LytR is a transcriptional regulatory protein of Staphylococcus aureus, and its response regulatory domain was the target of an antibody Fv. The site centred on a helix with exposed nonpolar side chains, flanked by acidic residues in the neighbouring loops and strand. All structures and binding outcomes described here were computed, not measured.

Target sequence: KALIIDDEPLARNELTYLLNEIGGFEEINEAENVKETLEALLINQYDIIFLDVNLMDENGIELGAKIQKMKEPPAIIFATAHDQYAVQAFELNATDYILKPFGQKRIEQAVNKVR

Starting Fv: VH: EVQLVESGGGLVQPGGSLRLSCAASGFTFRNYAMNWVRQAPGKGLEWVGEIYRSSSTITTHYAESVKGRFTISRDDSKNSLYLQMNSLKTEDTAVYYCARLGPWGSGYLSGDYSIDPWGQGTTVTVSS VL: DIVMTQTPLSLSVTPGQPASISCKSSQSLLSSNGKTLLNWVLQKPGQSPQRLIYEASNRASGVPDRFSGSGSGTDFTLKISRVEAEDVGVYYCMQDLRRVTFGQGTKLEIK

Predicted structure:
Amino acid sequence: KALIIDDEPLARNELTYLLNEIGGFEEINEAENVKETLEALLINQYDIIFLDVNLMDENGIELGAKIQKMKEPPAIIFATAHDQYAVQAFELNATDYILKPFGQKRIEQAVNKVR
Amino acid sequence: EVQLVESGGGLVQPGGSLRLSCAASGFTFRNYAMNWVRQAPGKGLEWVGEIYRSSSTITTHYAESVKGRFTISRDDSKNSLYLQMNSLKTEDTAVYYCARLGPWGSGYLSGDYSIDPWGQGTTVTVSS
Amino acid sequence: DIVMTQTPLSLSVTPGQPASISCKSSQSLLSSNGKTLLNWVLQKPGQSPQRLIYEASNRASGVPDRFSGSGSGTDFTLKISRVEAEDVGVYYCMQDLRRVTFGQGTKLEIK
């Protein structure tokens, strides 16, 4: 079960397409902001979160830090157009940090780190 | 030929309800996001909401002016888009258009991302 | 919401002369996959909107080459090199990066 967190519908659509090609996901959910993300986390338990650093007027690194403080946090894979936050992602124990545009092989490598 | 045809408009009293339909043809309907856009008399275009299929779920979003009163749905087997309008107000008086956005979903790779076509519109008048 | 601001709101042009319409967005329309998601649509009198320009500068099929779009980031321009009588109508810029929003419209009339 995966959650895609990105404020751009086209980016969420691209990632959903690639995850379906890779397979192995029972359910893929989406959120476009911090509020929707927190609501989804209250309702569901996710194995993997794909998190964009740029969430309109919010910082995805800060959201990632909040998620890592959960009792049973999901694996966090940052998926973003920005390369300058890789050190911060590492410091949060993110599972991976992937640059847009996505490649299927690179996404699959990141997913395999969770399994 | 790609076509969108709206229907279901009419005259209603404030507080009433109306259901609009948009019949789609000439394309793989499930591969596109759909939008409702309205235009009050003598005014510009105003987005009402969107609906698209994301993996195993249907996602909808609404303009704040209609949130809680309007519901967008789609039936991909019938190539149809719907707008249920409840608790109508006089400011909801407008021509309502459906418009296709995409491609989307499994069709993502098949073309340029844009909004096209638009339907001909259906008129909703909310008046005492 | 991404606010779209058009100028001018009204334009009266002598046939054969150029016309230019400006559109500004409250935030960049550059998507993370490199596309600039700015569109121009035309609503002719008594008709529904029709696509003119997508991705800031691409002309839709059937649109004459006297129409051109340009711009990036937050600043965009639609130009008509020689206005013809059939170009009368209201021009809207719109973004489809996130939740579609429209400019106020620019009404083009012939002098």

Residues are numbered sequentially along each chain, and binder positions are marked heavy or light. In the starting model, heavy CDR3 lay along the target helix at P9, L10, N13, E14 and Y17, while heavy CDR2 hydrogen-bonded to target R12 and E30. Light S32 bonded to target E8 and K100, and light CDR3 reached target D7, E8, E32 and M56. Each variant was made from the incumbent, the best design to that point.

## Variant 1

Heavy S55→N/W104→Y left predicted affinity about level with the start. Heavy N55 settled against target I28, which the serine had only grazed. Heavy Y104 kept the tryptophan's packing on target P9 and N13 and added a hydrogen bond to the P9 backbone, suggesting that either aromatic ring served. The starting design remained the incumbent.

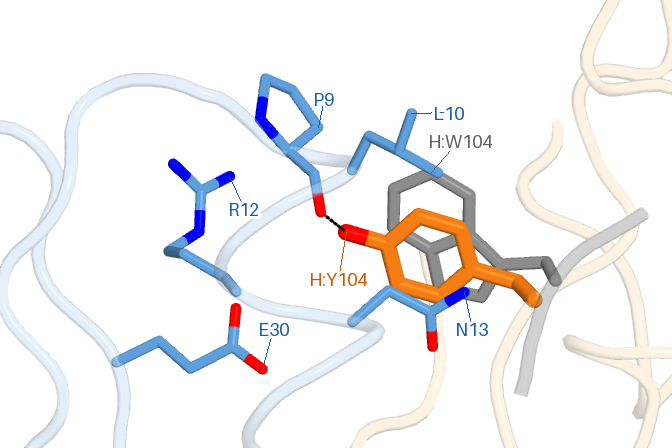
Heavy W104→Y near target P9, N13 and E30, with the old side chain gray, the new one orange and target residues blue. In every panel, a dashed line is a polar contact in that particular model; the description keeps to bonds found in a majority of the models.

## Variant 2

With heavy N31→G/S55→N and light N33→I/K35→L, the Fv likely ranked far below the incumbent as a binder. Light K35 had rested on target L10, while the other positions had made little or no contact. No reliable pose emerged, so contacts could not explain the loss.

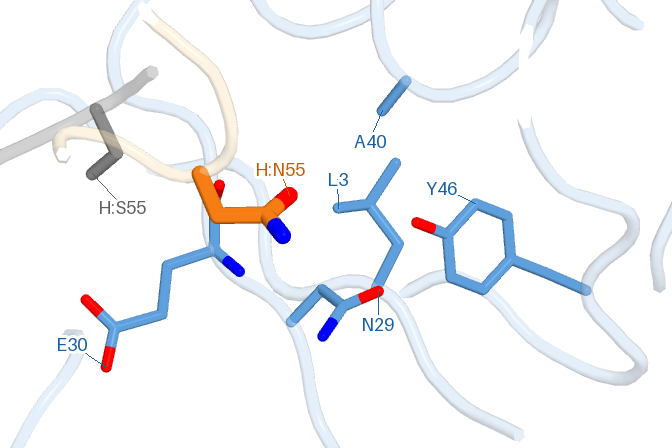
Heavy S55→N near target N29 and E30, with the old binder laid onto the new pose.

## Variant 3

There was reason to expect much weaker binding from heavy S54→H/S55→Y with light N33→I/R98→E. Heavy S54 had hydrogen-bonded to target E30, and light R98 had lain against target D7 and M56. A glutamate beside D7 might be repelled, but the new complex was too uncertain to assign a cause.

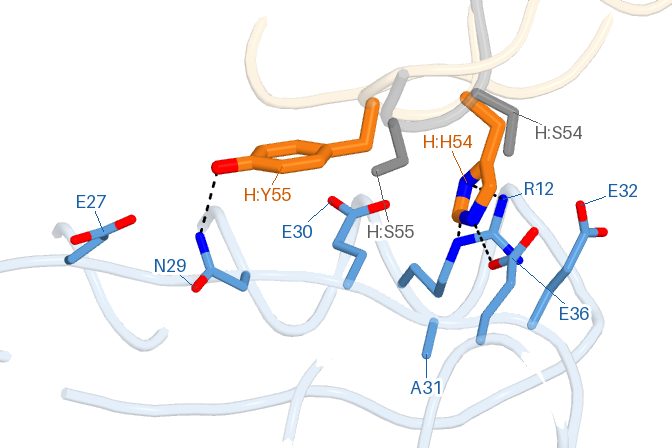
Heavy S54→H/S55→Y near target R12, N29 and E30, with the old binder superposed.

## Variant 4

Here heavy S55→N/W104→Y/Y108→R raised predicted binding, and the variant became the incumbent. Only heavy Y108→R distinguished it from variant 1, which implicated the arginine in this background. The tyrosine had packed on target L10, N13 and E14, whereas the arginine formed a salt bridge with E14 and lay against Y17. Charge pairing plausibly helped, as might a new hydrogen bond from heavy Y104 to target E30.

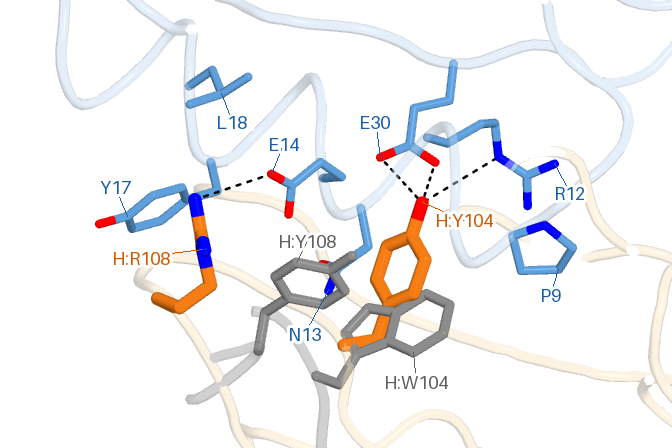
Heavy W104→Y/Y108→R beside target N13, E14, Y17 and E30.

## Variant 5

With heavy Y52→W/R108→Y and light Q27→W/L37→I, modelled affinity stayed about where it was. In a shifted pose, heavy W52 exchanged a hydrogen bond to target R12 for packing on P9, L10 and N13. Heavy Y108 lost the salt bridge but covered target L10, A11, E14, K100 and P101. Light W27 still met target M56, while light I37 lost L10. New packing may have offset the lost bonds, and the incumbent stood.

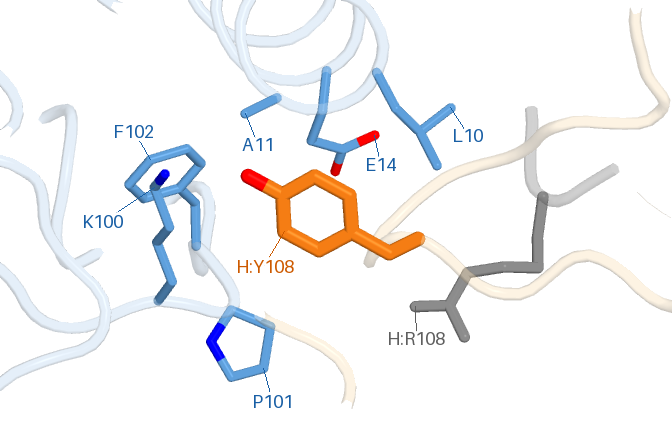
Heavy R108→Y near target L10, E14, K100 and P101, with the old binder superposed.

## Variant 6

Heavy T57→N/G105→L/R108→T with light R98→S greatly diminished predicted affinity. Heavy T57 and the heavy G105 backbone had hydrogen-bonded to target N29 and N13, respectively, and the arginines had paired with target E14 and D7. Removing positive charge from this acidic site may have been costly, although no dependable pose was obtained.

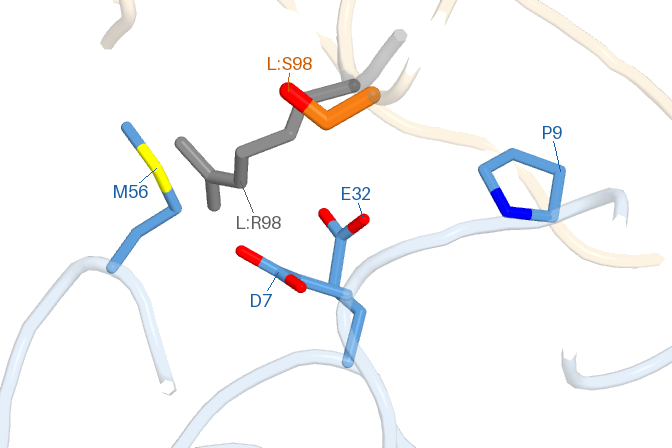
Light R98→S beside target D7, P9, E32 and M56.

## Variant 7

With heavy G102→Y and light N33→M, the Fv likely ranked alongside the incumbent, which was retained. Heavy Y102 reached target P9 and N13, where glycine had made no steady contact. Light M33 replaced a marginal contact with packing on target L10, A11, E14, K100, P101 and F102. Heavy Y104, however, lost target N13 and E30, perhaps cancelling these gains.

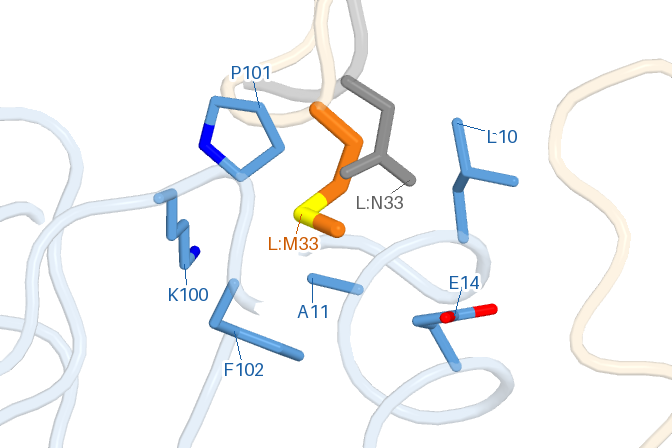
Light N33→M among target L10, A11, E14, K100, P101 and F102.

## Variant 8

Light N33→M/K35→L was expected to make binding slightly stronger, and both mutations were carried forward. The flexible methionine again lay between the target helix and the K100–F102 loop. Light L35 packed on target L10, which the lysine had only brushed in the incumbent, and light S31 gained a hydrogen bond to target E8. Nonpolar side chains seemed to suit this patch, though neither mutation was tested alone.

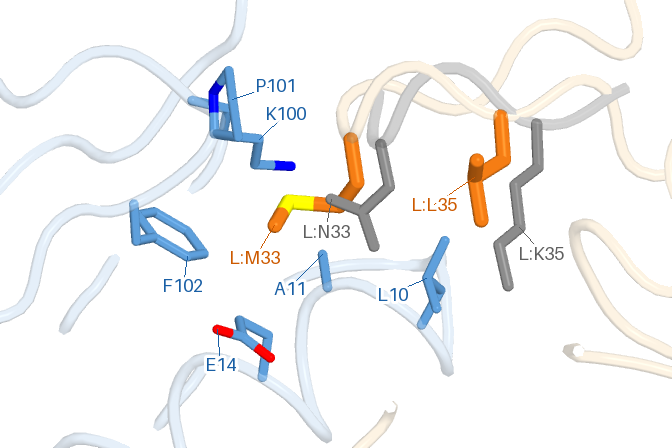
Light N33→M/K35→L beside target L10, A11, P101 and F102.

## Variant 9

Here light S31→K/L35→I/R98→Y sharply lowered predicted binding. The original residues had supplied, in order, a hydrogen bond to target E8, packing on L10 and a salt bridge with D7. Any of these could have mattered, but the Fv could not be placed with confidence.

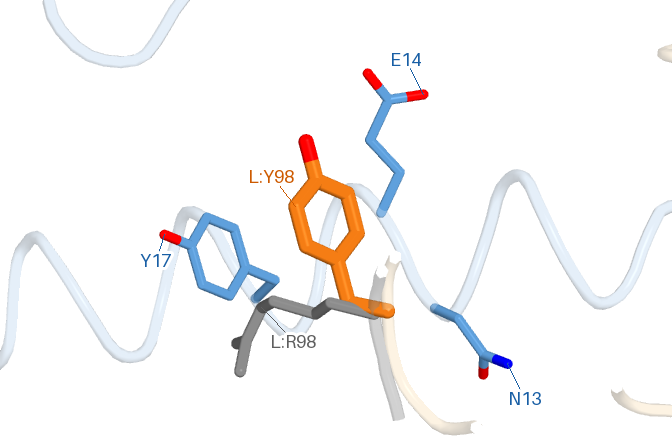
Light R98→Y near target N13, E14 and Y17, with the old binder superposed.

## Variant 10

With heavy P103→D/I115→V, computed affinity fell. Neither position made steady contact with the target before or after, so direct contacts did not explain the result. An indirect effect on the shape of heavy CDR3 was possible.

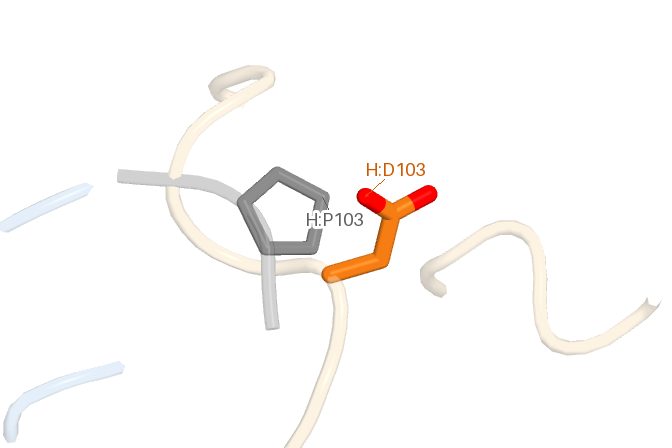
Heavy P103→D, with no target residue close enough to be drawn.

## Variant 11

Predicted affinity was diminished by heavy N55→G/Y104→W with light S32→T. Heavy G55 largely gave up target I28, and heavy W104 traded the tyrosine's packing on target P9 and N13 for a backbone hydrogen bond to N13. Light T32 preserved the bonds to target E8 and K100 and added packing on E8 and A81. Lost heavy-chain packing was one possible cause, but the threonine could not be excluded.

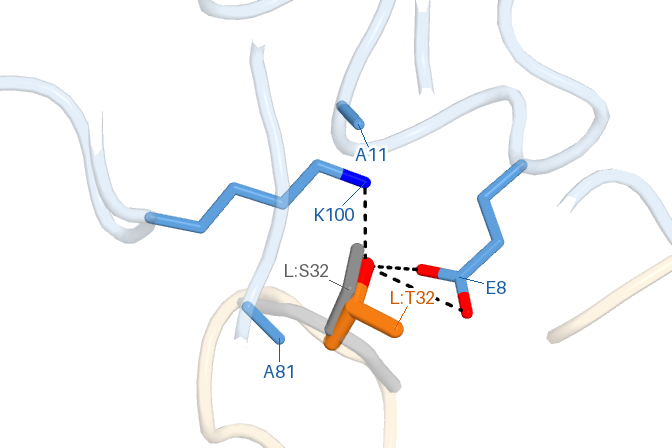
Light S32→T beside target E8, A11, A81 and K100.

## Variant 12

With heavy T28→D/N31→L/G102→Y/S106→P, the Fv likely ranked above the incumbent as a binder, and it took that place. Heavy D28 and L31, like their predecessors, made no steady contact. Heavy Y102 added packing on target P9, a natural partner for an aromatic ring, while heavy P106 only skimmed the helix. Heavy R53 gained a hydrogen bond to target N13 and a salt bridge with E30. Removing a glycine and adding a proline may have favoured a useful loop shape, but no single mutation could be credited.

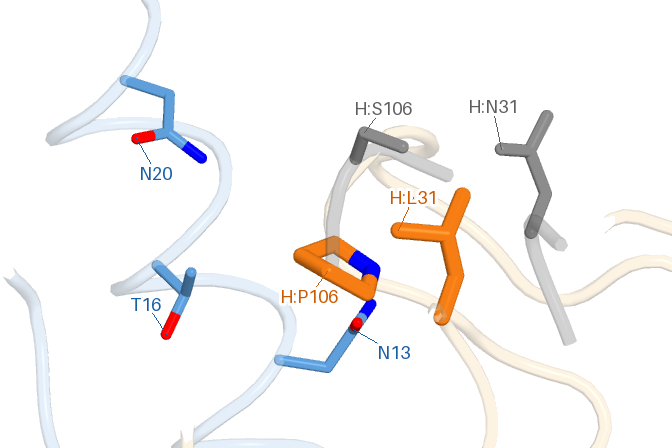
Heavy N31→L/S106→P, shown with target N13, T16 and N20.

## Variant 13

There was reason to expect weaker binding from heavy Y102→G/P106→V. Glycine relinquished target P9, and although heavy V106 made a backbone hydrogen bond to target N13, the pose shifted and heavy R53 lost its own bond to that residue. This suggested that the tyrosine, the proline or both supported the incumbent's arrangement.

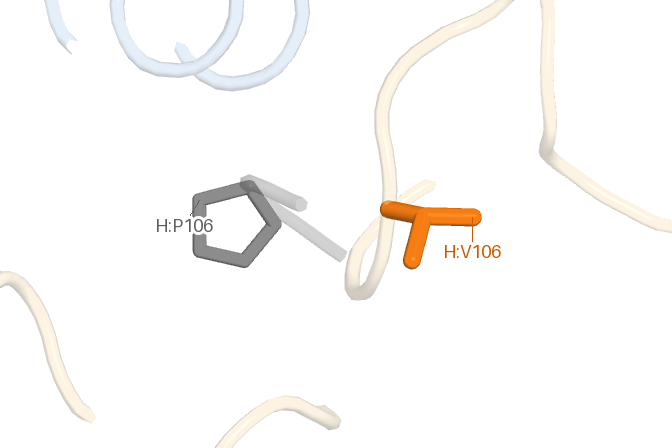
Heavy P106→V, with the old binder superposed and no target residue near enough to draw.

## Variant 14

Here heavy R108→Y with light S32→T/M33→I lowered modelled binding substantially. Light I33 kept the target helix but lost K100, P101 and F102, consistent with a branched side chain lacking methionine's reach. Light T32 retained its hydrogen bonds, and heavy Y108 packed on target L10 and E14 while its backbone bond moved from N13 to E14. The pose also shifted, separating heavy R53 from target N13 and E30, so the cause remained unresolved.

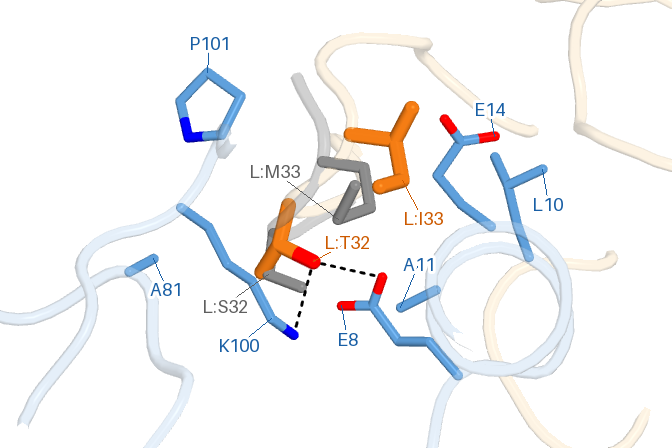
Light S32→T/M33→I near target E8, L10, E14 and K100.

## Variant 15

With heavy T57→K and light L97→R, predicted affinity fell steeply. Both positions kept their packing, on target N29 and E8 respectively, and added salt bridges, to E27 and E8. Yet the Fv shifted, heavy R53 lost its bonds to target N13 and E30, and heavy Y52 stopped packing on target R12. The new charge pairs apparently did not repay that rearrangement.

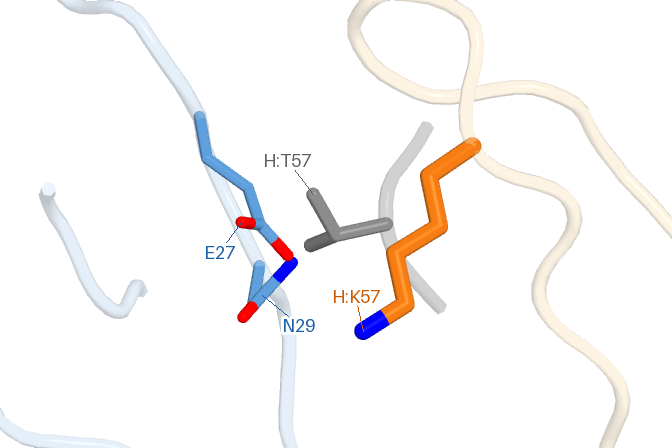
Heavy T57→K near target E27 and N29, with the old binder superposed.

## Variant 16

Heavy R53→E/S56→N/P106→H with light S31→R left predicted affinity far below the incumbent's, without a trustworthy pose. Heavy S56 and P106 had been peripheral. Reversing the charge of heavy R53 might have repelled target E30, and a bulky arginine might have disrupted the bond from light S31 to target E8.

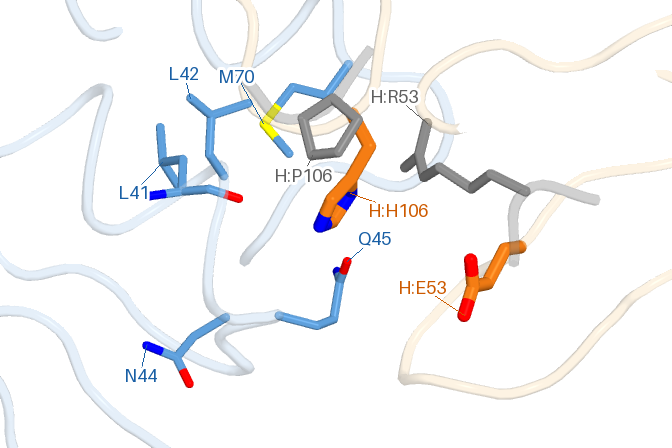
Heavy R53→E/P106→H with target L41, L42, N44 and Q45, the old binder superposed.

## Variant 17

With heavy R30→S/I58→V/P103→D/D116→N, the Fv likely ranked level with the incumbent, which was kept. None of these positions steadily touched the target in either design. Heavy R53 gained hydrogen bonds to target T16 and the R12 backbone, while some packing by both CDR3 loops was lost. Heavy P103→D, shared with variant 10, was thus tolerated in this combination.

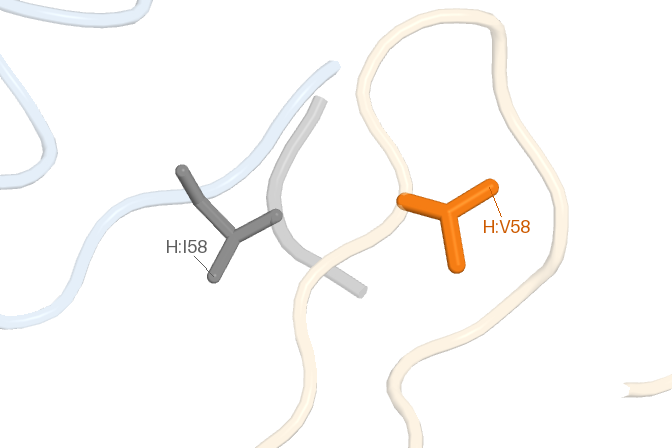
Heavy I58→V, with the old binder superposed and no target residue within drawing range.

## Variant 18

Heavy R53→T/T57→M/I58→N was expected to weaken binding. The short, neutral heavy T53 lost the arginine's bonds to target N13 and E30, heavy M57 moved its packing from target N29 to E27, and heavy N58 remained out of contact. Loss of the arginine was a plausible explanation, although it was not isolated.

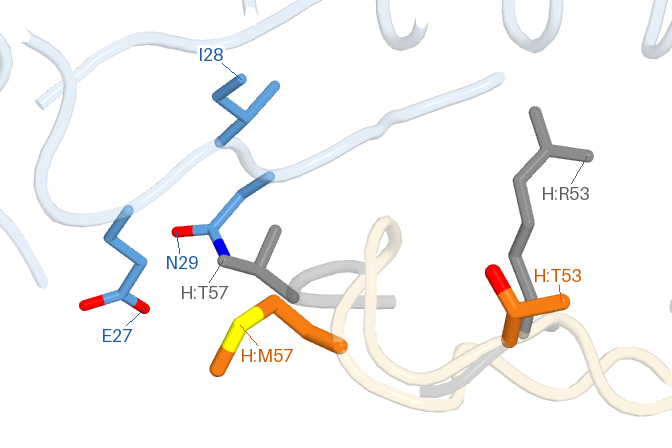
Heavy R53→T/T57→M near target E27, I28 and N29, with the old binder superposed.

## The final design and the target's preferences

Variant 12 was the best design, predicted to bind far better than the start, with a moderately confident interface. It carried heavy T28→D/N31→L/S55→N/G102→Y/W104→Y/S106→P/Y108→R and light N33→M/K35→L.

Final Fv: VH: EVQLVESGGGLVQPGGSLRLSCAASGFDFRLYAMNWVRQAPGKGLEWVGEIYRSNSTITTHYAESVKGRFTISRDDSKNSLYLQMNSLKTEDTAVYYCARLYPYGPGRLSGDYSIDPWGQGTTVTVSS VL: DIVMTQTPLSLSVTPGQPASISCKSSQSLLSSMGLTLLNWVLQKPGQSPQRLIYEASNRASGVPDRFSGSGSGTDFTLKISRVEAEDVGVYYCMQDLRRVTFGQGTKLEIK

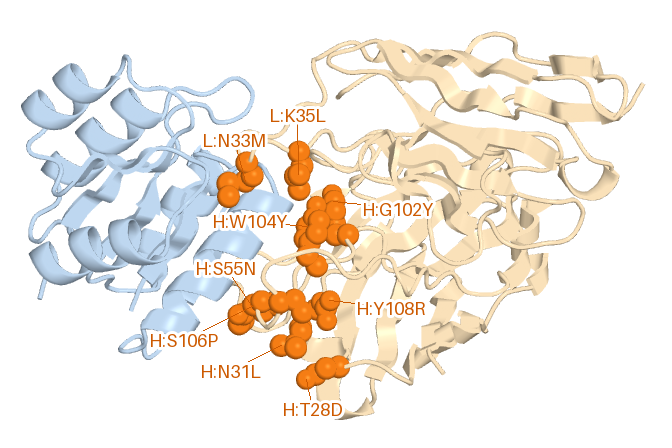
The final complex, with the target pale blue, the binder pale orange and side chains that differ from the start as orange spheres.

The predictions favoured aromatic and nonpolar cover for the target helix: heavy Y102 and Y104 on target P9, heavy L109 on target Y17, light L35 and L37 on target L10, and a long, unbranched light M33 reaching target P101 and F102. Target N13 took hydrogen bonds from heavy R53 and the backbones of heavy G105 and R108. Arginine was favoured at heavy 108 when introduced, although its salt bridge did not persist in the final model.

Around the acidic rim, the predictions favoured small hydroxyl side chains at light 31 and 32 for target E8, and arginines at heavy 53, light 98 and light 99 for target E30, D7 and E32. They disfavoured combinations that replaced heavy R53 or light R98, put a long basic residue at light 31, or introduced branching at light 32 or 33, although none of these changes was tested alone. Even added salt bridges were unfavourable when they came with a shifted pose that broke the bonds of heavy R53.